Improving a nanobody against an IDEAL domain-containing protein from Bacillaceae

The target is an IDEAL domain-containing protein from Bacillaceae, and the sequence shown may be one domain of it. The binder is a nanobody, a single antibody domain that meets its target mainly through three loops, CDR1, CDR2 and CDR3. Both the structures and the outcomes described here were computed, not measured, so any predicted effect on binding may turn out to be mistaken. Residues are numbered sequentially along each chain.

Target sequence: MDLIVSSENGIKVECLEYGYKKENLVSHSKTLQCGDVLTVSNKGKYVVGVGWFVLISVNKKIKDYMWTKELEEAIHSNKTMPIIDCMLDYFNVSFQLDRALESRNKQLFLSLSEKKTKLSFLYNRISGKLPVGL

Starting nanobody sequence: QVQLQESGGGLVQAGGSLRLSCAASGSTSNIDIMGWYRQAPGKQRELVAVIGNTQSLYADSVKGRFTISRDNAKNTVYLQMDSLRPEDTAVYYCNAISLGGSFKQYWGQGTQVTVSS

Predicted structure:
């Protein structure tokens, strides 16, 4: 399943370096940025007293074992979303923006334009029109 | 790769109905989003409807008249077009988007829909 980070402030996740239990865990914190595409694998490592870390590819390049508790929290708090849902949101706002322009609703138009700008950024990251790491 | 073949276009009187079909062949297991676009003479191509896994979206100009549906067993997307108007006259194009691995977009060759008054 591929996710995109949709939070403007990104998300902060703990990444496993080594260790198999709480007493010998070495980890580091990583900030995933808005527009990062996350590929969640089925590979995991269990750390006794802490829980599961899952292997995640960021933008199909960097792979880290990330703490699943924080990823689940990010999903439930809408800081990440499936890329399919992001694409559908982009199409939906595009339809609504055309309607708001035709109806001369200035407040709705401005609100949808701001939403469209963010969704266009995410769409371009998914489609490869705006390369990551620039 | 994926090949898209549209069918069901033609000439119809205003107020009539048509059902467009688009069959996908090839490596179809990774198609995530399908849709219909249209292009009238002298106009830019516009998005008419899209369908994902559970959600369908429509342009306001066709809401209540057009219905997009998908048969995953046949790898086919449909556009049921009811209460047709002359302004619906266009070439209709099938579109598919695959998000597995890398972003890929596929287009059909188009089918003509002509609505006479």
């Amino acid at each position: 399943m591929d996710l995109i980070v949709s939070s403007e402030n990104g998300i902060k996740v703990e990444c496993l370096e080594y260790g198999y239990k709480k007493e010998n865990l070495v980890s580091h914190s990583k900030t995933l940025q808005c527009g990062d595409v996350l590929t969640v694998s089925n590979k995991g490592k269990y750390v006794v007293g802490v829980g599961w870390f899952v292997l995640i590819s960021v933008n199909k390049k960097i792979k880290d074992y990330m703490w699943t508790k924080e990823l689940e929290e990010a999903i439930h708090s809408n800081k990440t979303m499936p890329i399919i849902d992001c694409m559908l949101d982009y199409f939906n706002v595009s339809f609504q923006l055309d309607r708001a322009l035709e109806s001369r609703n200035k407040q709705l138009f401005l609100s949808l334009s701001e939403k469209k700008t963010k969704l266009s950024f995410l769409y371009n990251r998914i489609s490869g029109k705006l390369p990551v790491g620039l | 790769q994926v090949q898209l073949q549209e069918s069901g276009g033609g000439l119809v009187q205003a107020g009539g109905s048509l059902r467009l079909s688009c069959a996908a062949s090839g490596s179809t297991s990774n198609i995530d989003i399908m849709g219909w676009y249209r292009q009238a003479p002298g106009k830019q191509r516009e998005l008419v409807a899209v369908i994902g896994n559970t959600q369908s979206l429509y342009a306001d100009s066709v809401k209540g008249r057009f219905t997009i549906s998908r048969d995953n067993a046949k790898n086919t997307v449909y556009l049921q077009m009811d209460s047709l108007r002359p302004e619906d006259t266009a070439v209709y194009y099938c579109n598919a988007i695959s998000l597995g691995g890398s972003f890929k977009q596929y287009w059909g060759q188009g089918t003509q829909v002509t609505v006479s008054s």

The site on the target is mostly helical. Its center is a greasy strip containing Ile83, Ile84, Met87, Leu88, Phe91 and Phe95, with acidic Asp85 and Asp89 close by in sequence. A second patch includes Ile126 and Ser127, and the basic residues Lys60, Arg99 and Lys129 lie around the site. In the starting model, the binder's Ile33 in CDR1 met Ile84, Met87 and Phe91. Its CDR2 residues Val50, Leu57 and Ala59 covered Phe91, Leu88, Asn92 and Phe95, helped by framework Leu47, while framework Asp60 formed a salt bridge with Arg99. In CDR3, Ile97 met Met87, Leu99 met Ile83 and Ile84, Phe103 met Ile126 and Ser127, and the backbone of Gly101 hydrogen-bonded to Lys60. This design was the first current lead.

The first step made two CDR3 substitutions together, Leu99→Gln and Ser102→Gly. The pair ranked worse, and the starting design remained the current lead. Leu99 had sat against target Ile83 and Ile84, while Ser102 had only a marginal contact with Lys60. The model of the variant was too uncertain for its new contacts to be read. Putting a polar side chain against two isoleucines may have hurt, but this step cannot separate the two substitutions.

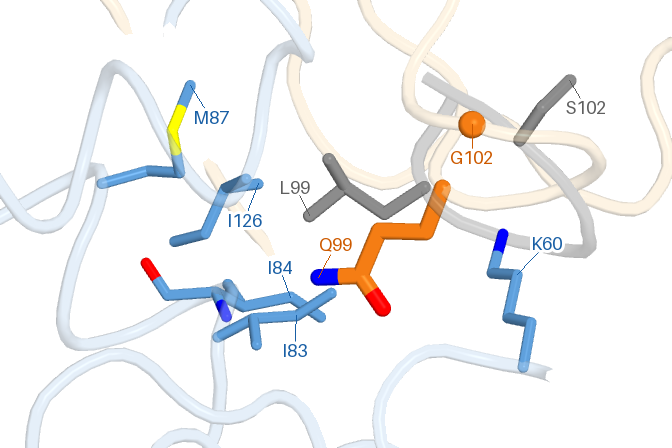
Leu99→Gln and Ser102→Gly laid onto the earlier design's pose, with old side chains gray, new ones orange, and target residues Lys60, Ile83, Ile84, Met87 and Ile126 blue. Dashes in these pictures mark polar contacts in a single prediction; the text follows the consensus of the predictions, so the two can differ.

The next step was Ile33→Val in CDR1. It was predicted to weaken binding, so the current lead was unchanged. Ile33 had reached target Ile84, Met87 and Phe91, in the middle of the greasy strip. Valine is also greasy but smaller, and probably fills that space less well. The variant's arrangement was not reliably modelled, so this reading rests on the old contacts alone.

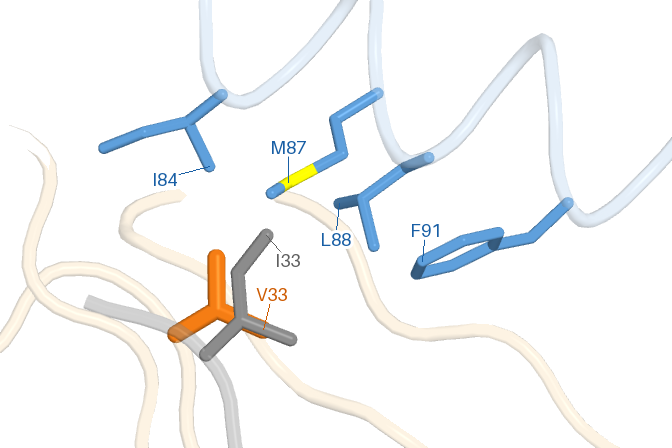
Ile33→Val, shown with target residues Ile84, Met87, Leu88 and Phe91.

Gln55→Arg in CDR2 followed. This substitution ranked far better and became the current lead. Gln55 had made only slight contact with target Leu88. Arg55 lay against Leu88, formed a salt bridge with Asp89, and hydrogen-bonded through its side chain to the backbone of Asp85. Val50 also gained contact with Leu88. The likely reason for the large gain is charge: a positive side chain suits this acidic stretch better than a neutral one.

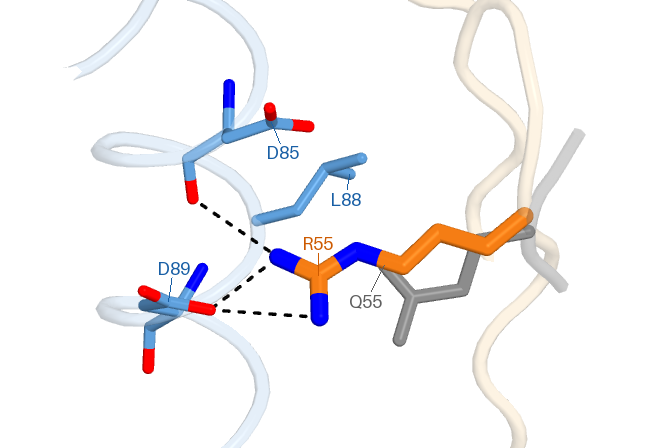
Gln55→Arg, shown with target residues Asp85, Leu88 and Asp89.

The step after that was Gln105→Glu, near the end of CDR3. It was expected to be a stronger binder and replaced the current lead. Gln105 had no lasting contact with the target, whereas Glu105 formed a salt bridge with target Lys129. The new attraction between opposite charges plausibly accounts for the improvement.

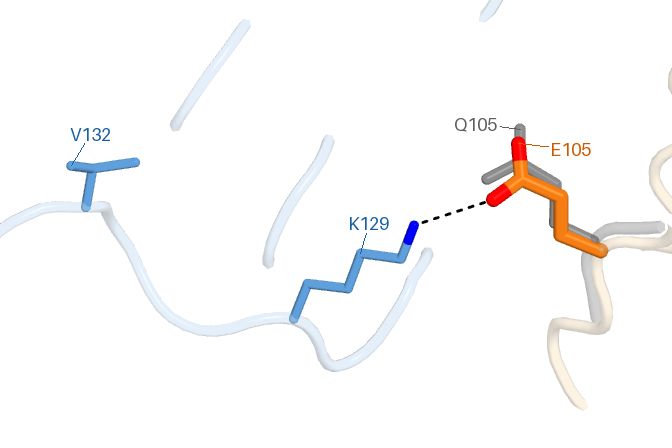
Gln105→Glu, shown with target residues Lys129 and Val132.

Two substitutions were then combined: Thr54→Gly in CDR2 and Phe103→Tyr in CDR3. Together they were predicted to be helpful, and the double variant became the current lead. Neither Thr54 nor Gly54 held a steady contact with the target, and Tyr103 kept the contacts of Phe103 with Ile126 and Ser127. What changed was next door, where Arg55 added a salt bridge with Asp85 to the one it had with Asp89. That may explain the gain, but the step does not show which substitution was responsible.

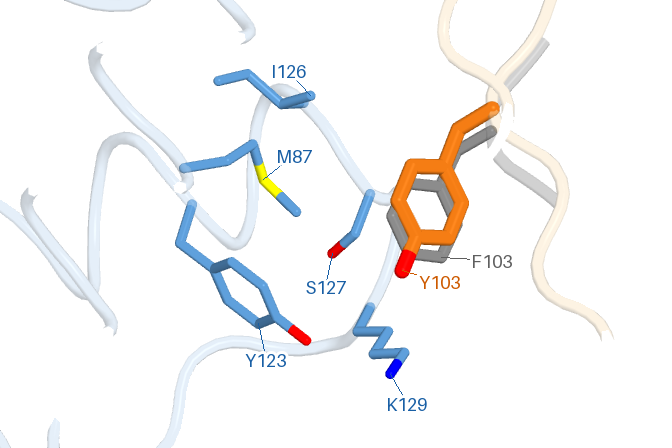
Phe103→Tyr, shown with target residues Met87, Tyr123, Ile126, Ser127 and Lys129.

Next came another CDR3 pair, Ser102→Glu with Tyr103→Phe. It ranked about level with the current lead, which was kept. Ser102 had grazed target Lys60, but Glu102 made no lasting contact, so its negative charge found no clear partner. Phe103 stayed against Ile126 and Ser127 and also touched Lys129. These small changes fit a neutral result.

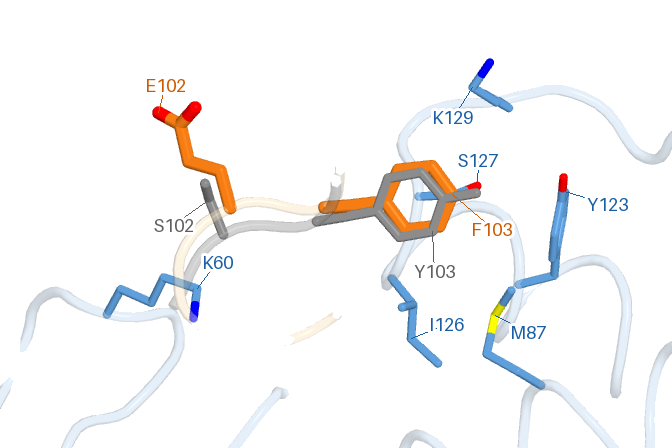
Tyr103→Phe and Ser102→Glu, shown with target residues Lys60, Met87, Tyr123, Ile126, Ser127 and Lys129.

Tyr103→Pro was the following substitution. It ranked worse and was not carried forward. Pro103 kept contact with target Ser127 but lost Ile126, and the salt bridge between Glu105 and Lys129 disappeared from the model. Asp32 gained contact with Ile84, and the Arg55 side chain gained a hydrogen bond to the backbone of Asp85, yet these did not make up the difference. Proline is smaller than tyrosine and has no aromatic ring, which probably leaves this patch less well covered.

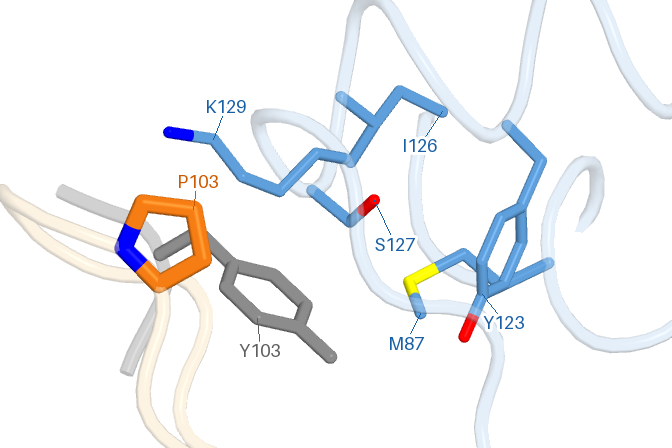
Tyr103→Pro, shown with target residues Met87, Tyr123, Ile126, Ser127 and Lys129.

At CDR2, Arg55→Tyr was then introduced into the current lead. It was predicted to be strongly harmful, and the lead stayed in place. Arg55 had paired with both Asp85 and Asp89 while resting on Leu88. Tyrosine is large enough to make contacts but has no positive charge to offer the two acids, a likely reason for the steep drop. The model gave no dependable placement for Tyr55.

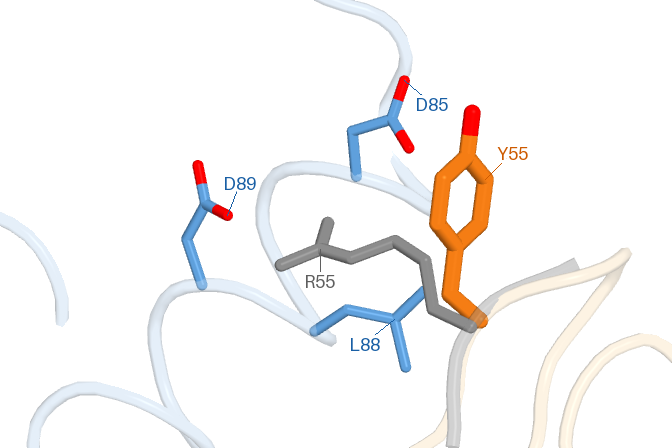
Arg55→Tyr laid onto the earlier design's pose, shown with target residues Asp85, Leu88 and Asp89.

Leu99→Gln came next, this time without a partner. It ranked far worse, leaving the current lead as it was. Leu99 had been lying against target Ile83, Ile84 and Met87; Gln99 managed only a faint contact with Asp2. Nearby, Tyr103 exchanged Ser127 for Ile83, Asp32 gained Ile84, and Glu105 lost its salt bridge with Lys129. The simplest inference is that a polar side chain is poorly suited to this greasy pocket. Because the substitution stood alone, its predicted harm can be assigned to position 99.

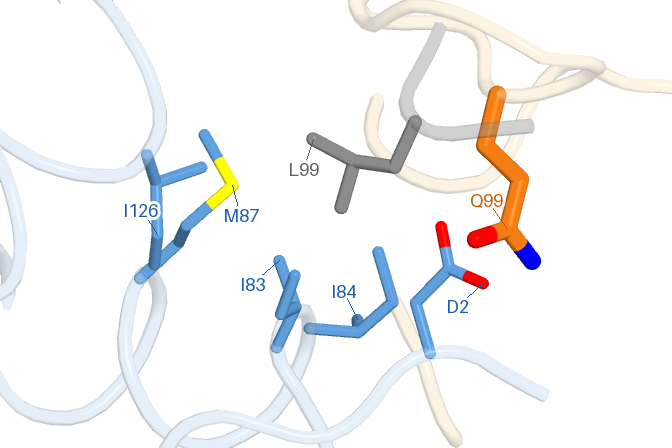
Leu99→Gln, shown with target residues Asp2, Ile83, Ile84, Met87 and Ile126.

Ser102→Thr was a much milder substitution. It was predicted to be harmless but no improvement, so the current lead did not change. The slight contact between Ser102 and target Lys60 was not kept by Thr102. Losing so little would be expected to matter little, and the two side chains are similar in size and polarity.

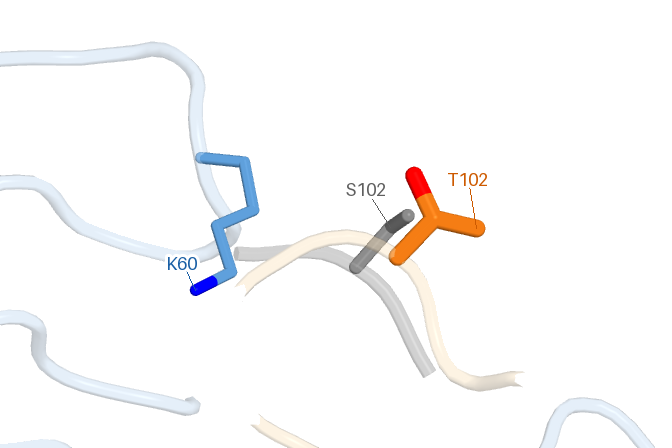
Ser102→Thr, shown with target residue Lys60.

Two CDR2 substitutions were made together in the next step, Leu57→Phe and Ala59→Leu. The pair ranked about the same as the current lead and was set aside. Phe57 still covered target Leu88, Asn92 and Phe95, and Leu59 still met Phe95. Asp32 gained contact with Ile84. The larger side chains reached no new target residues themselves, which may be why the extra bulk brought no predicted benefit.

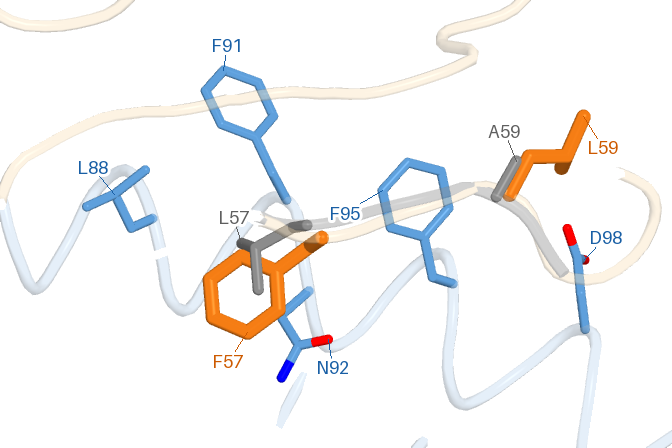
Leu57→Phe and Ala59→Leu, shown with target residues Leu88, Phe91, Asn92, Phe95 and Asp98.

Position 103 changed again with Tyr103→Ser. This variant was expected to be a weaker binder, and the current lead was retained. Ser103 stayed near Ser127, and its side chain hydrogen-bonded to the backbone of target Ile126, but the packing against Ile126 was lost. Asp32 picked up contact with Ile84. As with proline, a small side chain without a ring seems to cover this patch less well, even when it gains a hydrogen bond.

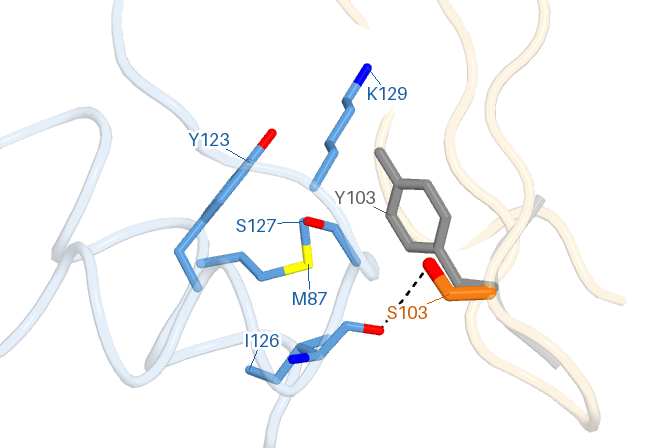
Tyr103→Ser, shown with target residues Met87, Tyr123, Ile126, Ser127 and Lys129.

In CDR1, the next substitution was Asp32→Tyr. It ranked far worse, and the current lead held. On contacts alone this is surprising: Tyr32 sat more firmly against target Ile84 than Asp32 had, Tyr103 gained a hydrogen bond to Tyr123, and binder Lys63 no longer lay close to the like-charged Arg99. The one listed loss was the salt bridge between Glu105 and Lys129. That may have contributed, but the contacts do not fully explain so large a fall.

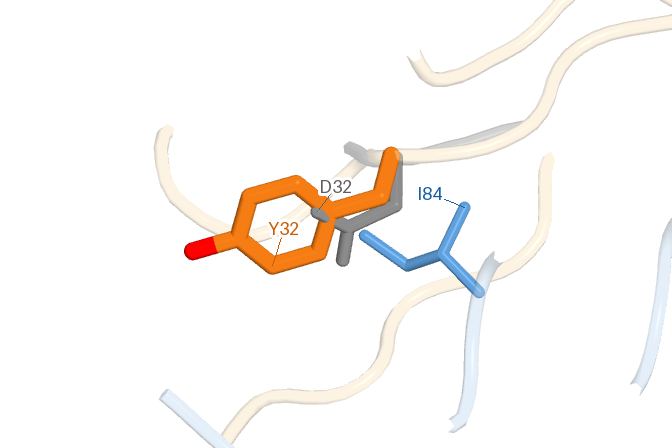
Asp32→Tyr, shown with target residue Ile84.

A further step paired Asn53→Arg in CDR2 with Glu105→Thr in CDR3. The combination was predicted to weaken binding and did not displace the current lead. Asn53 had rested on target Ile84 and hydrogen-bonded to Asp85; Arg53 kept Ile84 and formed a salt bridge with Asp85. Thr105, being uncharged, lost the salt bridge with Lys129. That loss could have outweighed the gain at position 53, though the two effects were not separated.

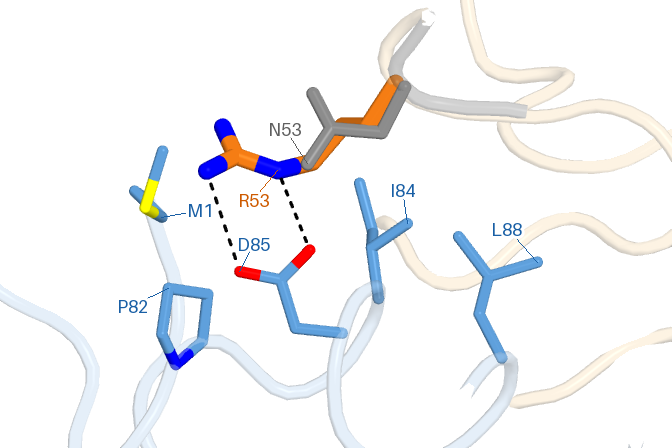
Asn53→Arg, shown with target residues Met1, Pro82, Ile84, Asp85 and Leu88.

Tyr103→Phe was then made alone. It ranked level with the current lead, which was kept. Phe103 held on to target Ile126 and Ser127 and added Met87. Both residues are aromatic and similar in size, so the ring probably matters more here than tyrosine's hydroxyl group. The result also suggests that the earlier gain from Thr54→Gly with Phe103→Tyr did not come mainly from position 103, although glycine at 54 was never examined alone.

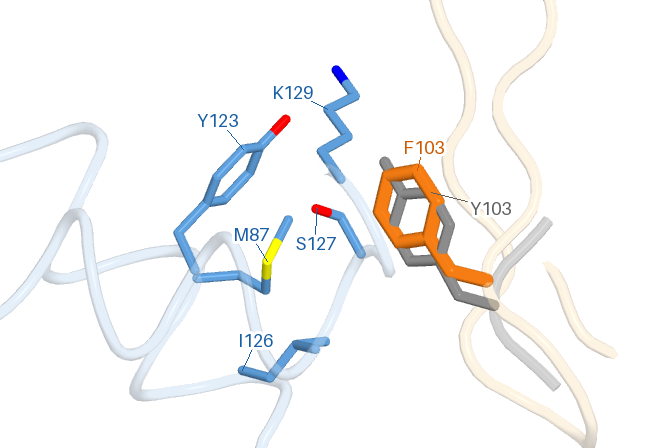
Tyr103→Phe, shown with target residues Met87, Tyr123, Ile126, Ser127 and Lys129.

Leu57→Tyr brought an aromatic residue into CDR2. It was predicted to make no real difference, and the current lead stayed. Tyr57 met the same target residues as Leu57, namely Leu88, Asn92 and Phe95, while Asp32 gained contact with Ile84. The unchanged contacts at position 57 agree with the flat result.

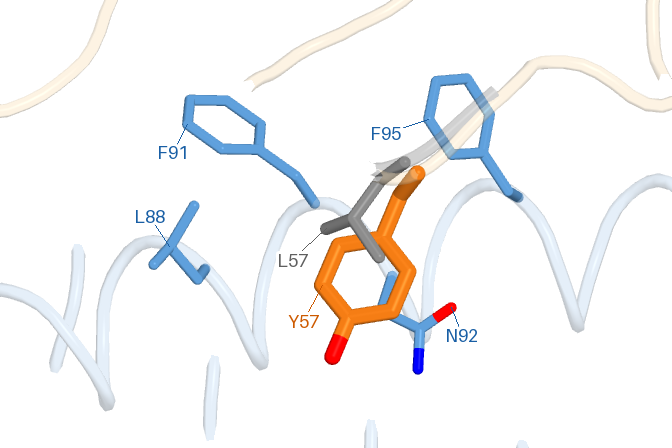
Leu57→Tyr, shown with target residues Leu88, Phe91, Asn92 and Phe95.

Another step joined Leu57→Tyr to Tyr103→Phe. The double variant ranked neither better nor worse to any clear degree, and the current lead was not replaced. Tyr57 kept Leu88, Asn92 and Phe95, Phe103 kept Ile126 and Ser127, and Asp32 again gained Ile84. Each substitution had been neutral alone, and nothing in the contacts suggests that they help each other.

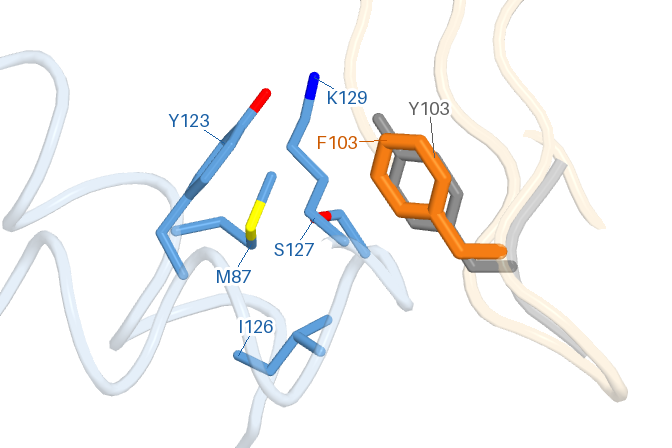
Tyr103→Phe, shown with target residues Met87, Tyr123, Ile126, Ser127 and Lys129.

The overall best design was therefore the one carrying Gln55→Arg, Gln105→Glu, Thr54→Gly and Phe103→Tyr. It ranked far better than the starting nanobody, and its interface was modelled with confidence.

Final nanobody sequence: QVQLQESGGGLVQAGGSLRLSCAASGSTSNIDIMGWYRQAPGKQRELVAVIGNGRSLYADSVKGRFTISRDNAKNTVYLQMDSLRPEDTAVYYCNAISLGGSYKEYWGQGTQVTVSS

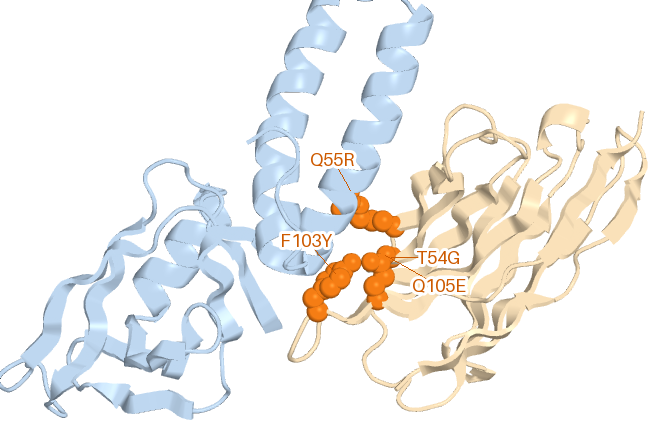
The whole final complex, with the target pale blue, the binder pale orange, and the side chains that differ from the start as orange spheres.

What the predictions favor at this site is a greasy core with well-placed charges around it. Position 55 wants arginine, which can pair with target Asp85 and Asp89; neutral glutamine and tyrosine both ranked far below it. Position 99 wants a greasy side chain such as leucine against Ile83, Ile84 and Met87, and polar glutamine there is best avoided. Position 33 favors isoleucine over the smaller valine. Position 103 wants an aromatic ring beside Ile126 and Ser127: phenylalanine and tyrosine ranked alike, while proline and serine fell behind. Glutamate at position 105 is favored for its salt bridge with Lys129, and giving it up is a risk, although its loss was tested only alongside another substitution.

Other positions call for more caution. Asp32 is best left alone, since tyrosine there was predicted to be very harmful for reasons the contacts do not settle. Glycine at 54 came with a gain but was not tested separately, and arginine at 53 was seen only in a losing pair. Position 57 tolerates leucine or tyrosine, and phenylalanine was neutral when combined with leucine at 59. Position 102 appears to matter little, with threonine neutral alone and glutamate neutral in a pair. The contacts of Leu47, Val50, Asp60, Ile97 and Gly101 recur in the final model, but those residues were never varied, so their importance remains an inference from the structure.